# Side-chain replacements in a minibinder against EcoKI HsdS

The starting design was a 63-residue minibinder whose two helices lay along a helical stretch of its target, HsdS of the EcoKI restriction-modification system.

Target sequence: MKVTLDEVAVIKAGHPFRGSIKESEQGNGYVIQTRDQNADGQIYWEKLTLTDVVGRKDPDWLVENDIIFTARGARNLASVMPDISKPIVCSPHYFQIRVNSANLLPEFLGWQLNQVEAQRYFQQSAEGSAQVSIRRNVLDKTPITIPPLETQYQVLNIVKNEQRQRQIYQKLIELKRLELDAITQSILKESTN

Starting binder sequence: MSLEELEKLREKIKSSPEKLAEVAKLQDEVAKIVFGGMNSKEDKDKFNAKMDRINELNDEILA

Predicted structure:
């Protein structure tokens, strides 16, 4: 089934901060900024700024399975929110996307938005080479393919396997580095006797 | 780090390549099922069993 994003999700702009975002020890919430997101869309949760999240209405706090989409920046990345134990909003450089269809898994949507088909759509809409904002109406009309839920789960299983394999290889590289350090330190210690 | 700590580290490094090779073989088998169309219940059951085994091996490596 093919739809547009606005047919299956509620899309909101990130929290409208006034001026620069300043750390506040007495702040009521955290903010995700573009510096807190890496090129793979992973969020540095421990580096989030605690700040005063204020406005005319209750803040649009992120919840599990919300998607933040980078509208301004070098890349148009989607990140799916995990289980969140603290109040977090995203900055105005993002859109907040909340799936409202039982036939679409939020994780599958987040994955699809990062795939070549969606990315090509965003590139064509942002033609001009500079960091051009993806406008709300462009994001609203993003073509979304919704296969059966079984297919969505199968795709996500493969995707999660690749992510875990990457983590394993990174861990092995780090373990080999630790081994080298231990051996070379032992050699140096023996040579200075 | 002690020699005992180094030996534990080396055992983890040493045991991972064999499990990673099994994962790679299973990933190849999964790809063949997918590119073959994965249309029958038998194909889907094989896909799921192989993915379950891959996930088990990844858990063992990360343990």
């Amino acid at each position: 089934m093919k739809v547009t994003l606005d047919e299956v999700a509620v899309i909101k702009a990130g929290h409208p901060f006034r001026g620069s975002i300043k750390e506040s020890e007495q702040g009521n919430g955290y903010v995700i900024q573009t510096r807190d997101q890496n090129a793979d869309g992973q969020i540095y949760w421990e580096k989030l700024t605690l700040t005063d999240v204020v406005g005319r209405k209750d803040p649009d706090w992120l919840v599990e399975n919300d998607i933040i989409f980078t509208a301004r920046g070098a890349r148009n990345l989607a990140s799916v929110m995990p289980d969140i134990s603290k109040p977090i909003v995203c900055s105005p450089h993002y859109f907040q996307i909340r799936v409202n269809s039982a036939n679409l898994l939020p994780e599958f949507l987040g994955w699809q938005l990062n795939q070549v088909e969606a990315q090509r759509y965003f590139q064509q809409s942002a033609e001009g080479s500079a960091q051009v904002s993806i406008r709300r109406n462009v994001l609203d009309k993003t073509p979304i393919t919704i296969p059966p839920l079984e297919t969505q789960y199968q795709v996500l299983n493969i995707v999660k396997n690749e992510q875990r394999q990457r983590q394993i290889y990174q861990k092995l590289i780090e373990l080999k580095r630790l081994e080298l350090d231990a051996i070379t330190q032992s050699i140096l210690k023996e040579s200075t006797n | 780090m002690s020699l005992e700590e180094l030996e534990k580290l080396r055992e983890k490094i040493k045991s991972s390549p064999e499990k990673l090779a099994e994962v790679a073989k299973l990933q190849d088998e999964v790809a063949k099922i997918v590119f073959g169309g994965m249309n029958s219940k038998e194909d889907k059951d094989k896909f799921n069993a192989k993915m379950d085994r891959i996930n088990e091996l990844n858990d063992e490596i990360l343990a």

All structures and binding effects described here came from computation rather than measurement.

The binder's first helix set Leu9, Ile13, Ser16 and Leu20 against a largely hydrophobic strip that included target Ile168, Tyr169, Leu172, Leu175 and Leu178. Its second helix covered target Ile158 with Phe47 and Met51, met polar target residues with Asn55, Asn58 and Asp59, and reached target Ile168 with Ile61 and Leu62. At opposite ends of the site, binder Arg10 and Lys44 formed salt bridges with target Glu179 and Glu150, respectively. Each design was built from and compared with the incumbent, the best design up to that point.

1. With Lys12 to Tyr and Val23 to Phe, predicted affinity sank below that of the starting design. In the first helix, Lys12 had rested against target Leu175, near the like charge of Lys171, while Val23 had grazed target Gln165. The variant could not be placed reliably. The aromatic rings may have been too bulky, but their effects were not separated.

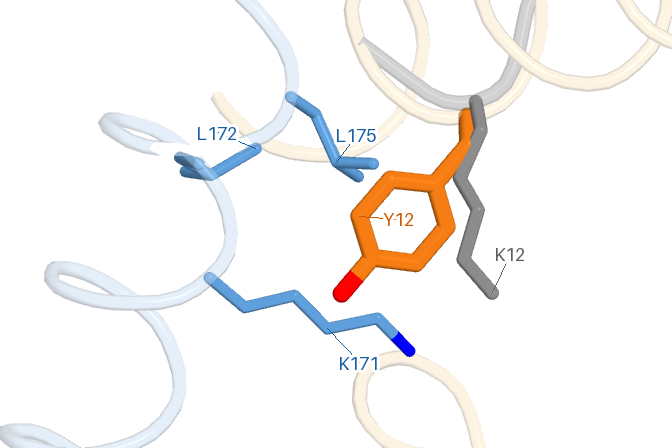
Lys12 to Tyr, with the old side chain gray, the new one orange, and target Lys171, Leu172 and Leu175 blue. These views use one predicted model apiece and draw its polar contacts as dashes; the discussion ignores those that don't recur across predictions.

2. The outcome of Ile54 to Tyr was a greatly destabilized complex in the prediction. Ile54, in the second helix, had made only marginal contact with target Asn161. No dependable arrangement emerged for the variant, so poor accommodation of the larger ring was only a possible explanation.

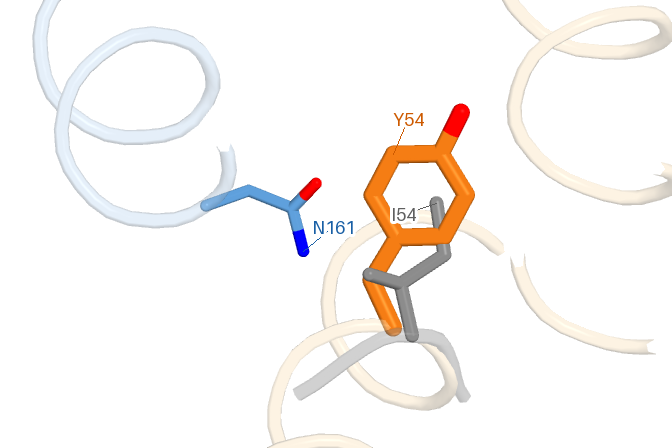
Ile54 to Tyr, beside target Asn161.

3. When Arg10 to Glu was introduced, predicted binding held about steady. This first-helix position still touched target Glu179, but its salt bridge gave way to two neighboring negative charges. Tolerance of the reversal suggested that the bridge contributed little. The incumbent was retained.

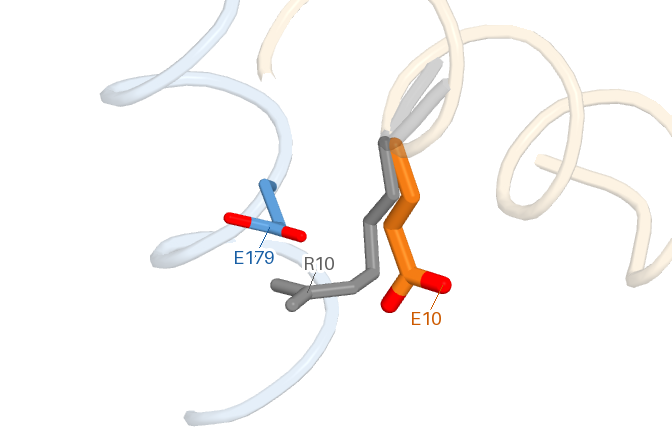
Arg10 to Glu, beside target Glu179.

4. For Ser40 to Asn, computed affinity was essentially flat. Neither polar side chain made lasting contact with the target from this binder loop, consistent with a position outside the interface. Ser40 was kept.

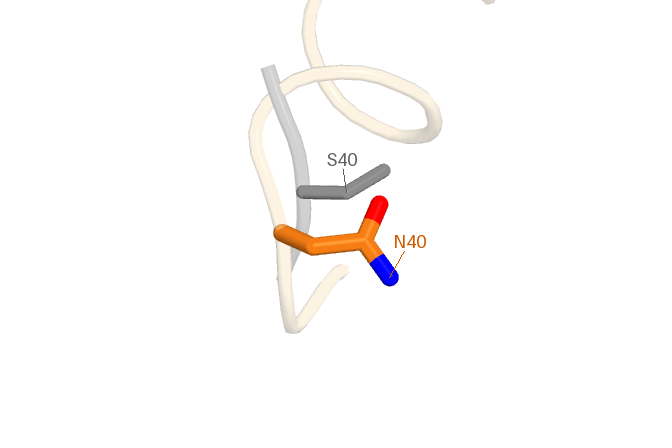
Ser40 to Asn, with no target residue near enough to be drawn.

5. Ile13 to Val made for a binder predicted to be about as good as the incumbent. Isoleucine had reached target Leu175 and Lys176 from the first helix. The shorter valine kept only Leu175, while binder Val23 settled against target Gln165. Preserving the hydrophobic contact appeared sufficient, but the replacement was not adopted.

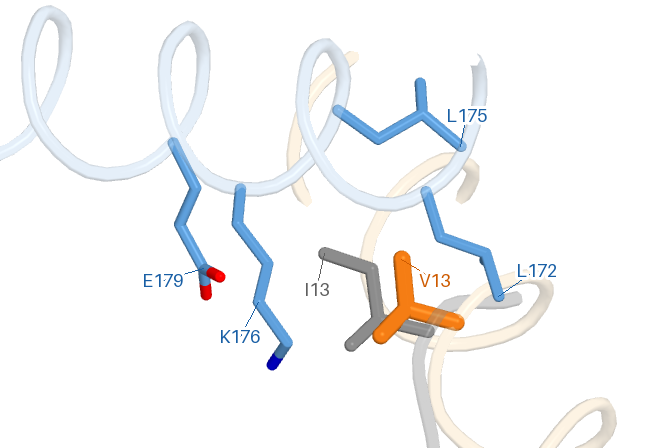
Ile13 to Val, with target Leu172, Leu175, Lys176 and Glu179.

6. Arg10 to Asn, when placed in the incumbent, left modelled binding roughly where it was. The salt bridge to target Glu179 dwindled to a glancing contact, while binder Val23 and Ile54 gained contacts with target Gln165 and Asn161, respectively. The positive charge again seemed dispensable, and the starting design remained the incumbent.

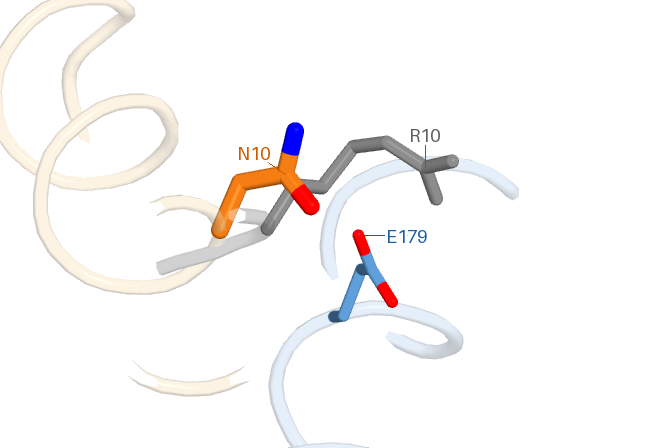
Arg10 to Asn, beside target Glu179.

7. With Lys44 to Tyr and Leu62 to Val, predicted affinity stayed about level. In the second helix, position 44 exchanged its salt bridge to target Glu150 for packing against Gln154. Val62 lost the backbone hydrogen bond to target Lys171 and only brushed Ile168. Binder Asn58 gained contact with target Arg164, and binder Leu20 left target Ile168. The replacements may have been individually neutral or may have offset each other, and neither was kept.

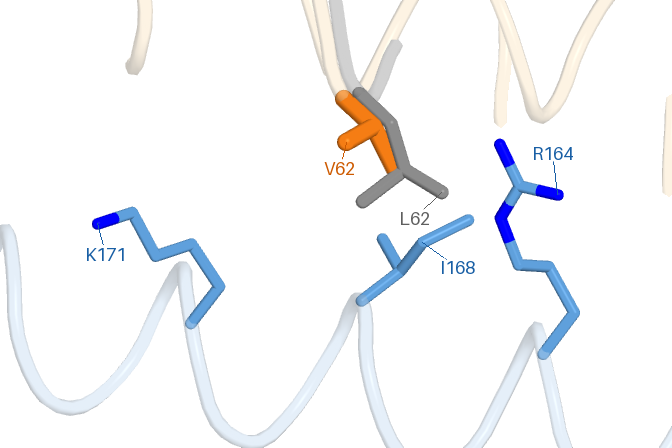
Leu62 to Val, with target Arg164, Ile168 and Lys171.

8. The joint outcome of Asn55 to Ser and Asp59 to Leu was a more stable predicted complex. The hydrogen bond from position 55 moved from target Asn157 to Asn161, and Leu59 lay against target Arg164 where aspartate had formed a salt bridge. Binder Ile54 also gained packing against target Asn161, as did binder Asn58 against target Arg164 and Gln165. A smaller polar residue and a leucine suited to arginine's aliphatic stem may together have seated the second helix more closely. Both were carried forward in the new incumbent.

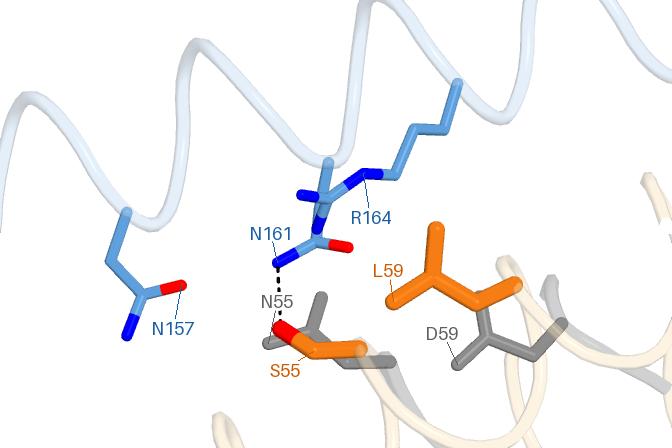
Asn55 to Ser and Asp59 to Leu, with target Asn157, Asn161 and Arg164.

9. When Asn58 to Leu was introduced, predicted binding declined sharply. From the second helix, Asn58 had hydrogen-bonded to target Asn161 and Gln165 and nestled against Arg164, Gln165 and Ile168. Leucine is similar in size but lacks the amide, so lost hydrogen bonding was a plausible cause, although the variant's placement was too uncertain to confirm it.

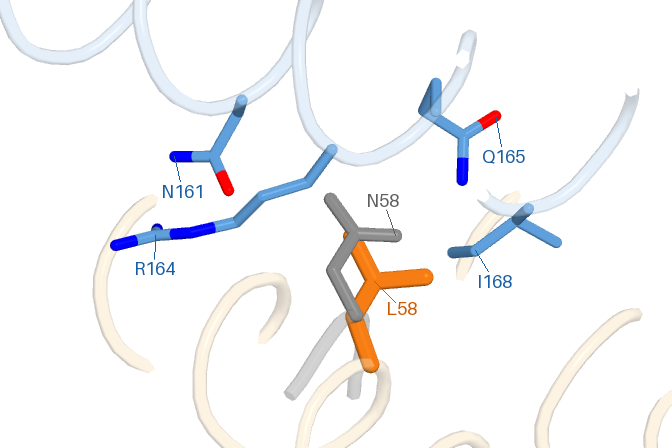
Asn58 to Leu, with the variant laid onto the earlier design's pose, among target Asn161, Arg164, Gln165 and Ile168.

10. For Gln27 to Glu, computed affinity was down by a wide margin. Gln27, in the first helix, had only skimmed target Gln165, and the variant gave no trustworthy binding geometry. A charged group with no hydrogen-bond donor may have been costly there, but so faint a contact did not explain the size of the loss.

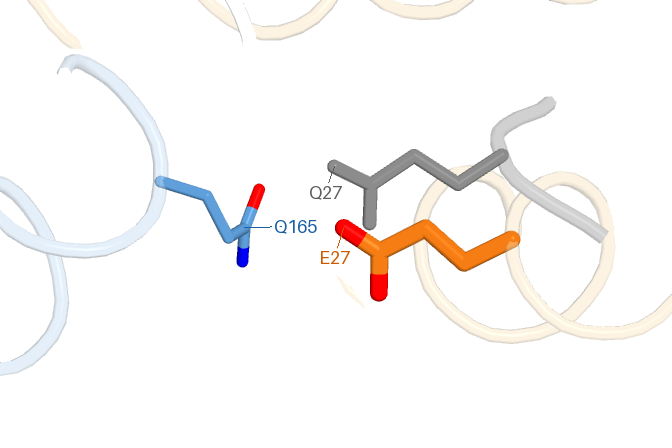
Gln27 to Glu, beside target Gln165.

11. Met1 to Gly made for a far worse binder in the prediction. In the incumbent, this terminal methionine had leaned on target Leu178. Glycine offers no side chain to cover that hydrophobic surface, which may have mattered, though the variant could not be positioned with confidence.

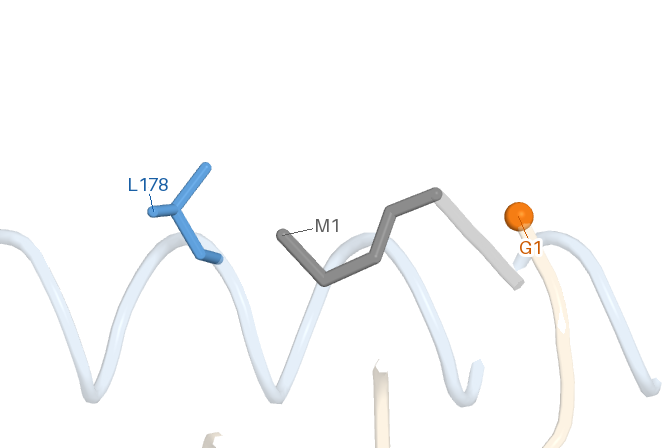
Met1 to Gly, beside target Leu178.

12. Pro17 to His shifted modelled binding strongly in the favorable direction. Proline had made no persistent target contact, and histidine only grazed target Leu172. Elsewhere, binder Met1 gained contact with target Ala182, binder Gln27 hydrogen-bonded to target Gln165, and binder Ile61 formed a backbone hydrogen bond with target Lys171. Removing proline's backbone constraint may have let the first helix settle differently, making the benefit mostly indirect. This design became the incumbent.

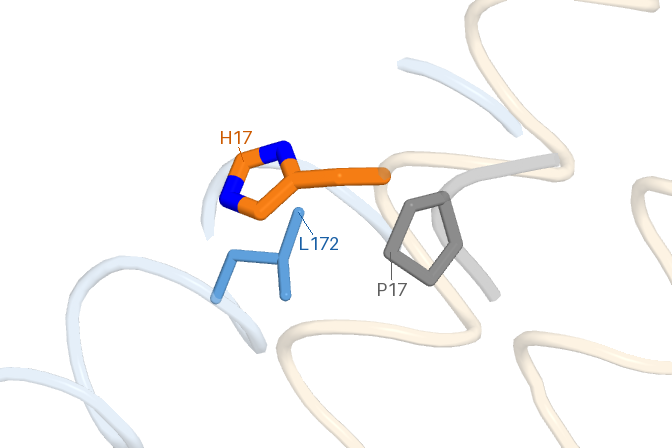
Pro17 to His, beside target Leu172.

13. With Leu62 to Val alone, predicted affinity fell below the incumbent's. Leucine had contacted target Arg164, Gln167 and Ile168, with a backbone hydrogen bond to Lys171, whereas valine lay against Lys171 and Leu172. Binder Lys12 moved from target Lys171 toward Leu175, and target Arg164 lost its hydrogen bond with binder Ser55 and its packing with Leu59. The shorter residue may have disturbed interactions that did not yet exist in design 7, where it was tolerated alongside Tyr44.

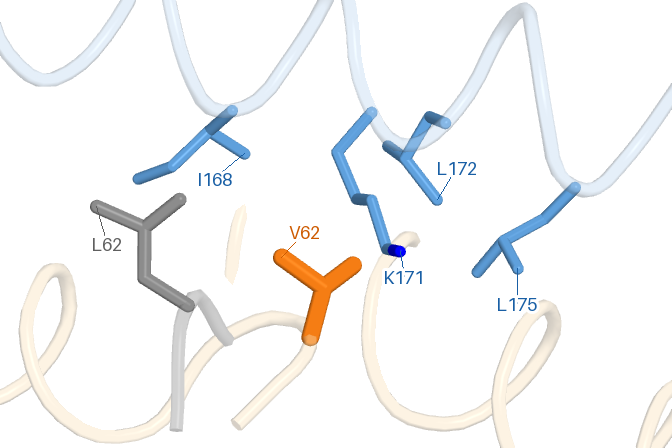
Leu62 to Val, with the old binder laid onto the new pose, among target Ile168, Lys171, Leu172 and Leu175.

14. The outcome of Met38 to Tyr with Asn58 to Phe was a less stable predicted complex. In the binder loop, Tyr38 turned a slight contact with target Gln154 into packing and a hydrogen bond. Phe58 spread across target Asn161, Arg164, Gln165 and Ile168 but lost the hydrogen bond to Asn161. Like design 9, this was consistent with a preference for a polar residue at position 58, although the effect of Tyr38 was not isolated.

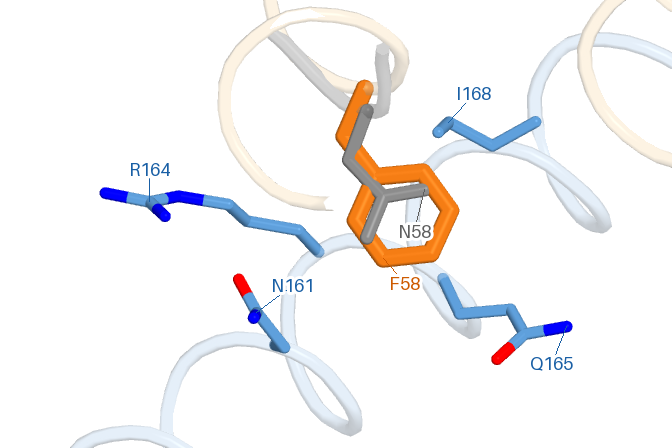
Asn58 to Phe, with target Asn161, Arg164, Gln165 and Ile168.

15. When Ser16 to Trp was introduced, predicted binding remained about the same. Serine had touched only target Leu172 from the first helix, while tryptophan also reached Ile168, Lys171 and Leu175. Binder Lys12, Met51 and Leu62 gained packing too, but binder Gln27 and Ser55 lost their hydrogen bonds to target Gln165 and Arg164, respectively. Gains and losses may have cancelled, and Ser16 was retained.

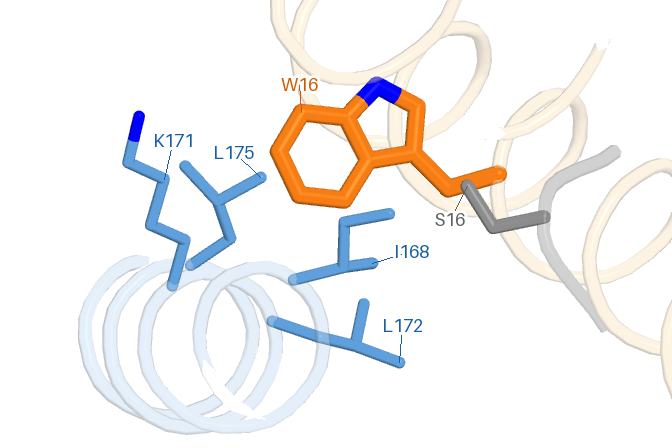
Ser16 to Trp, with target Ile168, Lys171, Leu172 and Leu175.

The best design overall was design 12, carrying Pro17 to His, Asn55 to Ser and Asp59 to Leu. It was predicted to bind far better than the starting design, with a confidently modelled interface.

Final binder sequence: MSLEELEKLREKIKSSHEKLAEVAKLQDEVAKIVFGGMNSKEDKDKFNAKMDRISELNLEILA

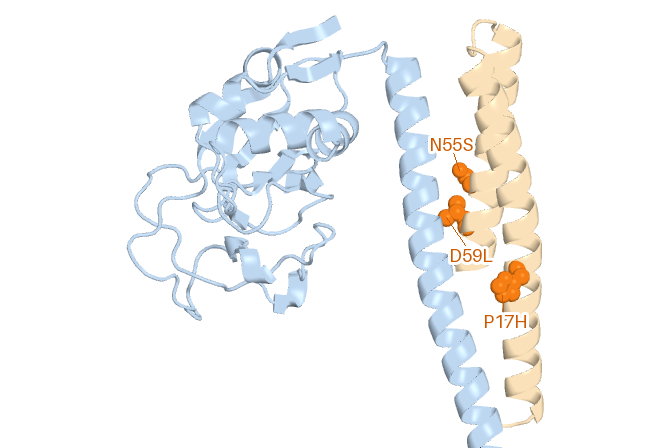
The final complex, with the target pale blue, the binder pale orange, and side chains that differ from the start as orange spheres.

The predictions favored a binder that covered the target's hydrophobic surfaces with nonpolar side chains: Met1, Leu9, Ile13 and Leu20 along the stretch from target Ile168 to Ala182, Phe47 and Met51 at target Ile158, and Ile61 and Leu62 at target Ile168. At the polar center, formed by target Asn161, Arg164 and Gln165, they favored neutral hydrogen-bonding residues at binder positions 27, 55 and 58, with Ser55 accompanied by Leu59. Histidine was preferred to proline at binder position 17.

The predictions disfavored removing the binder's Met1 side chain, an acid at 27, leucine at 58, tyrosine at 54, and paired aromatics at 12 and 23 or at 38 and 58. Shortening Leu62 was also unfavorable in the final design. The peripheral salt bridge from binder Arg10 appeared to matter little, and extra packing brought no predicted gain when central hydrogen bonds were lost.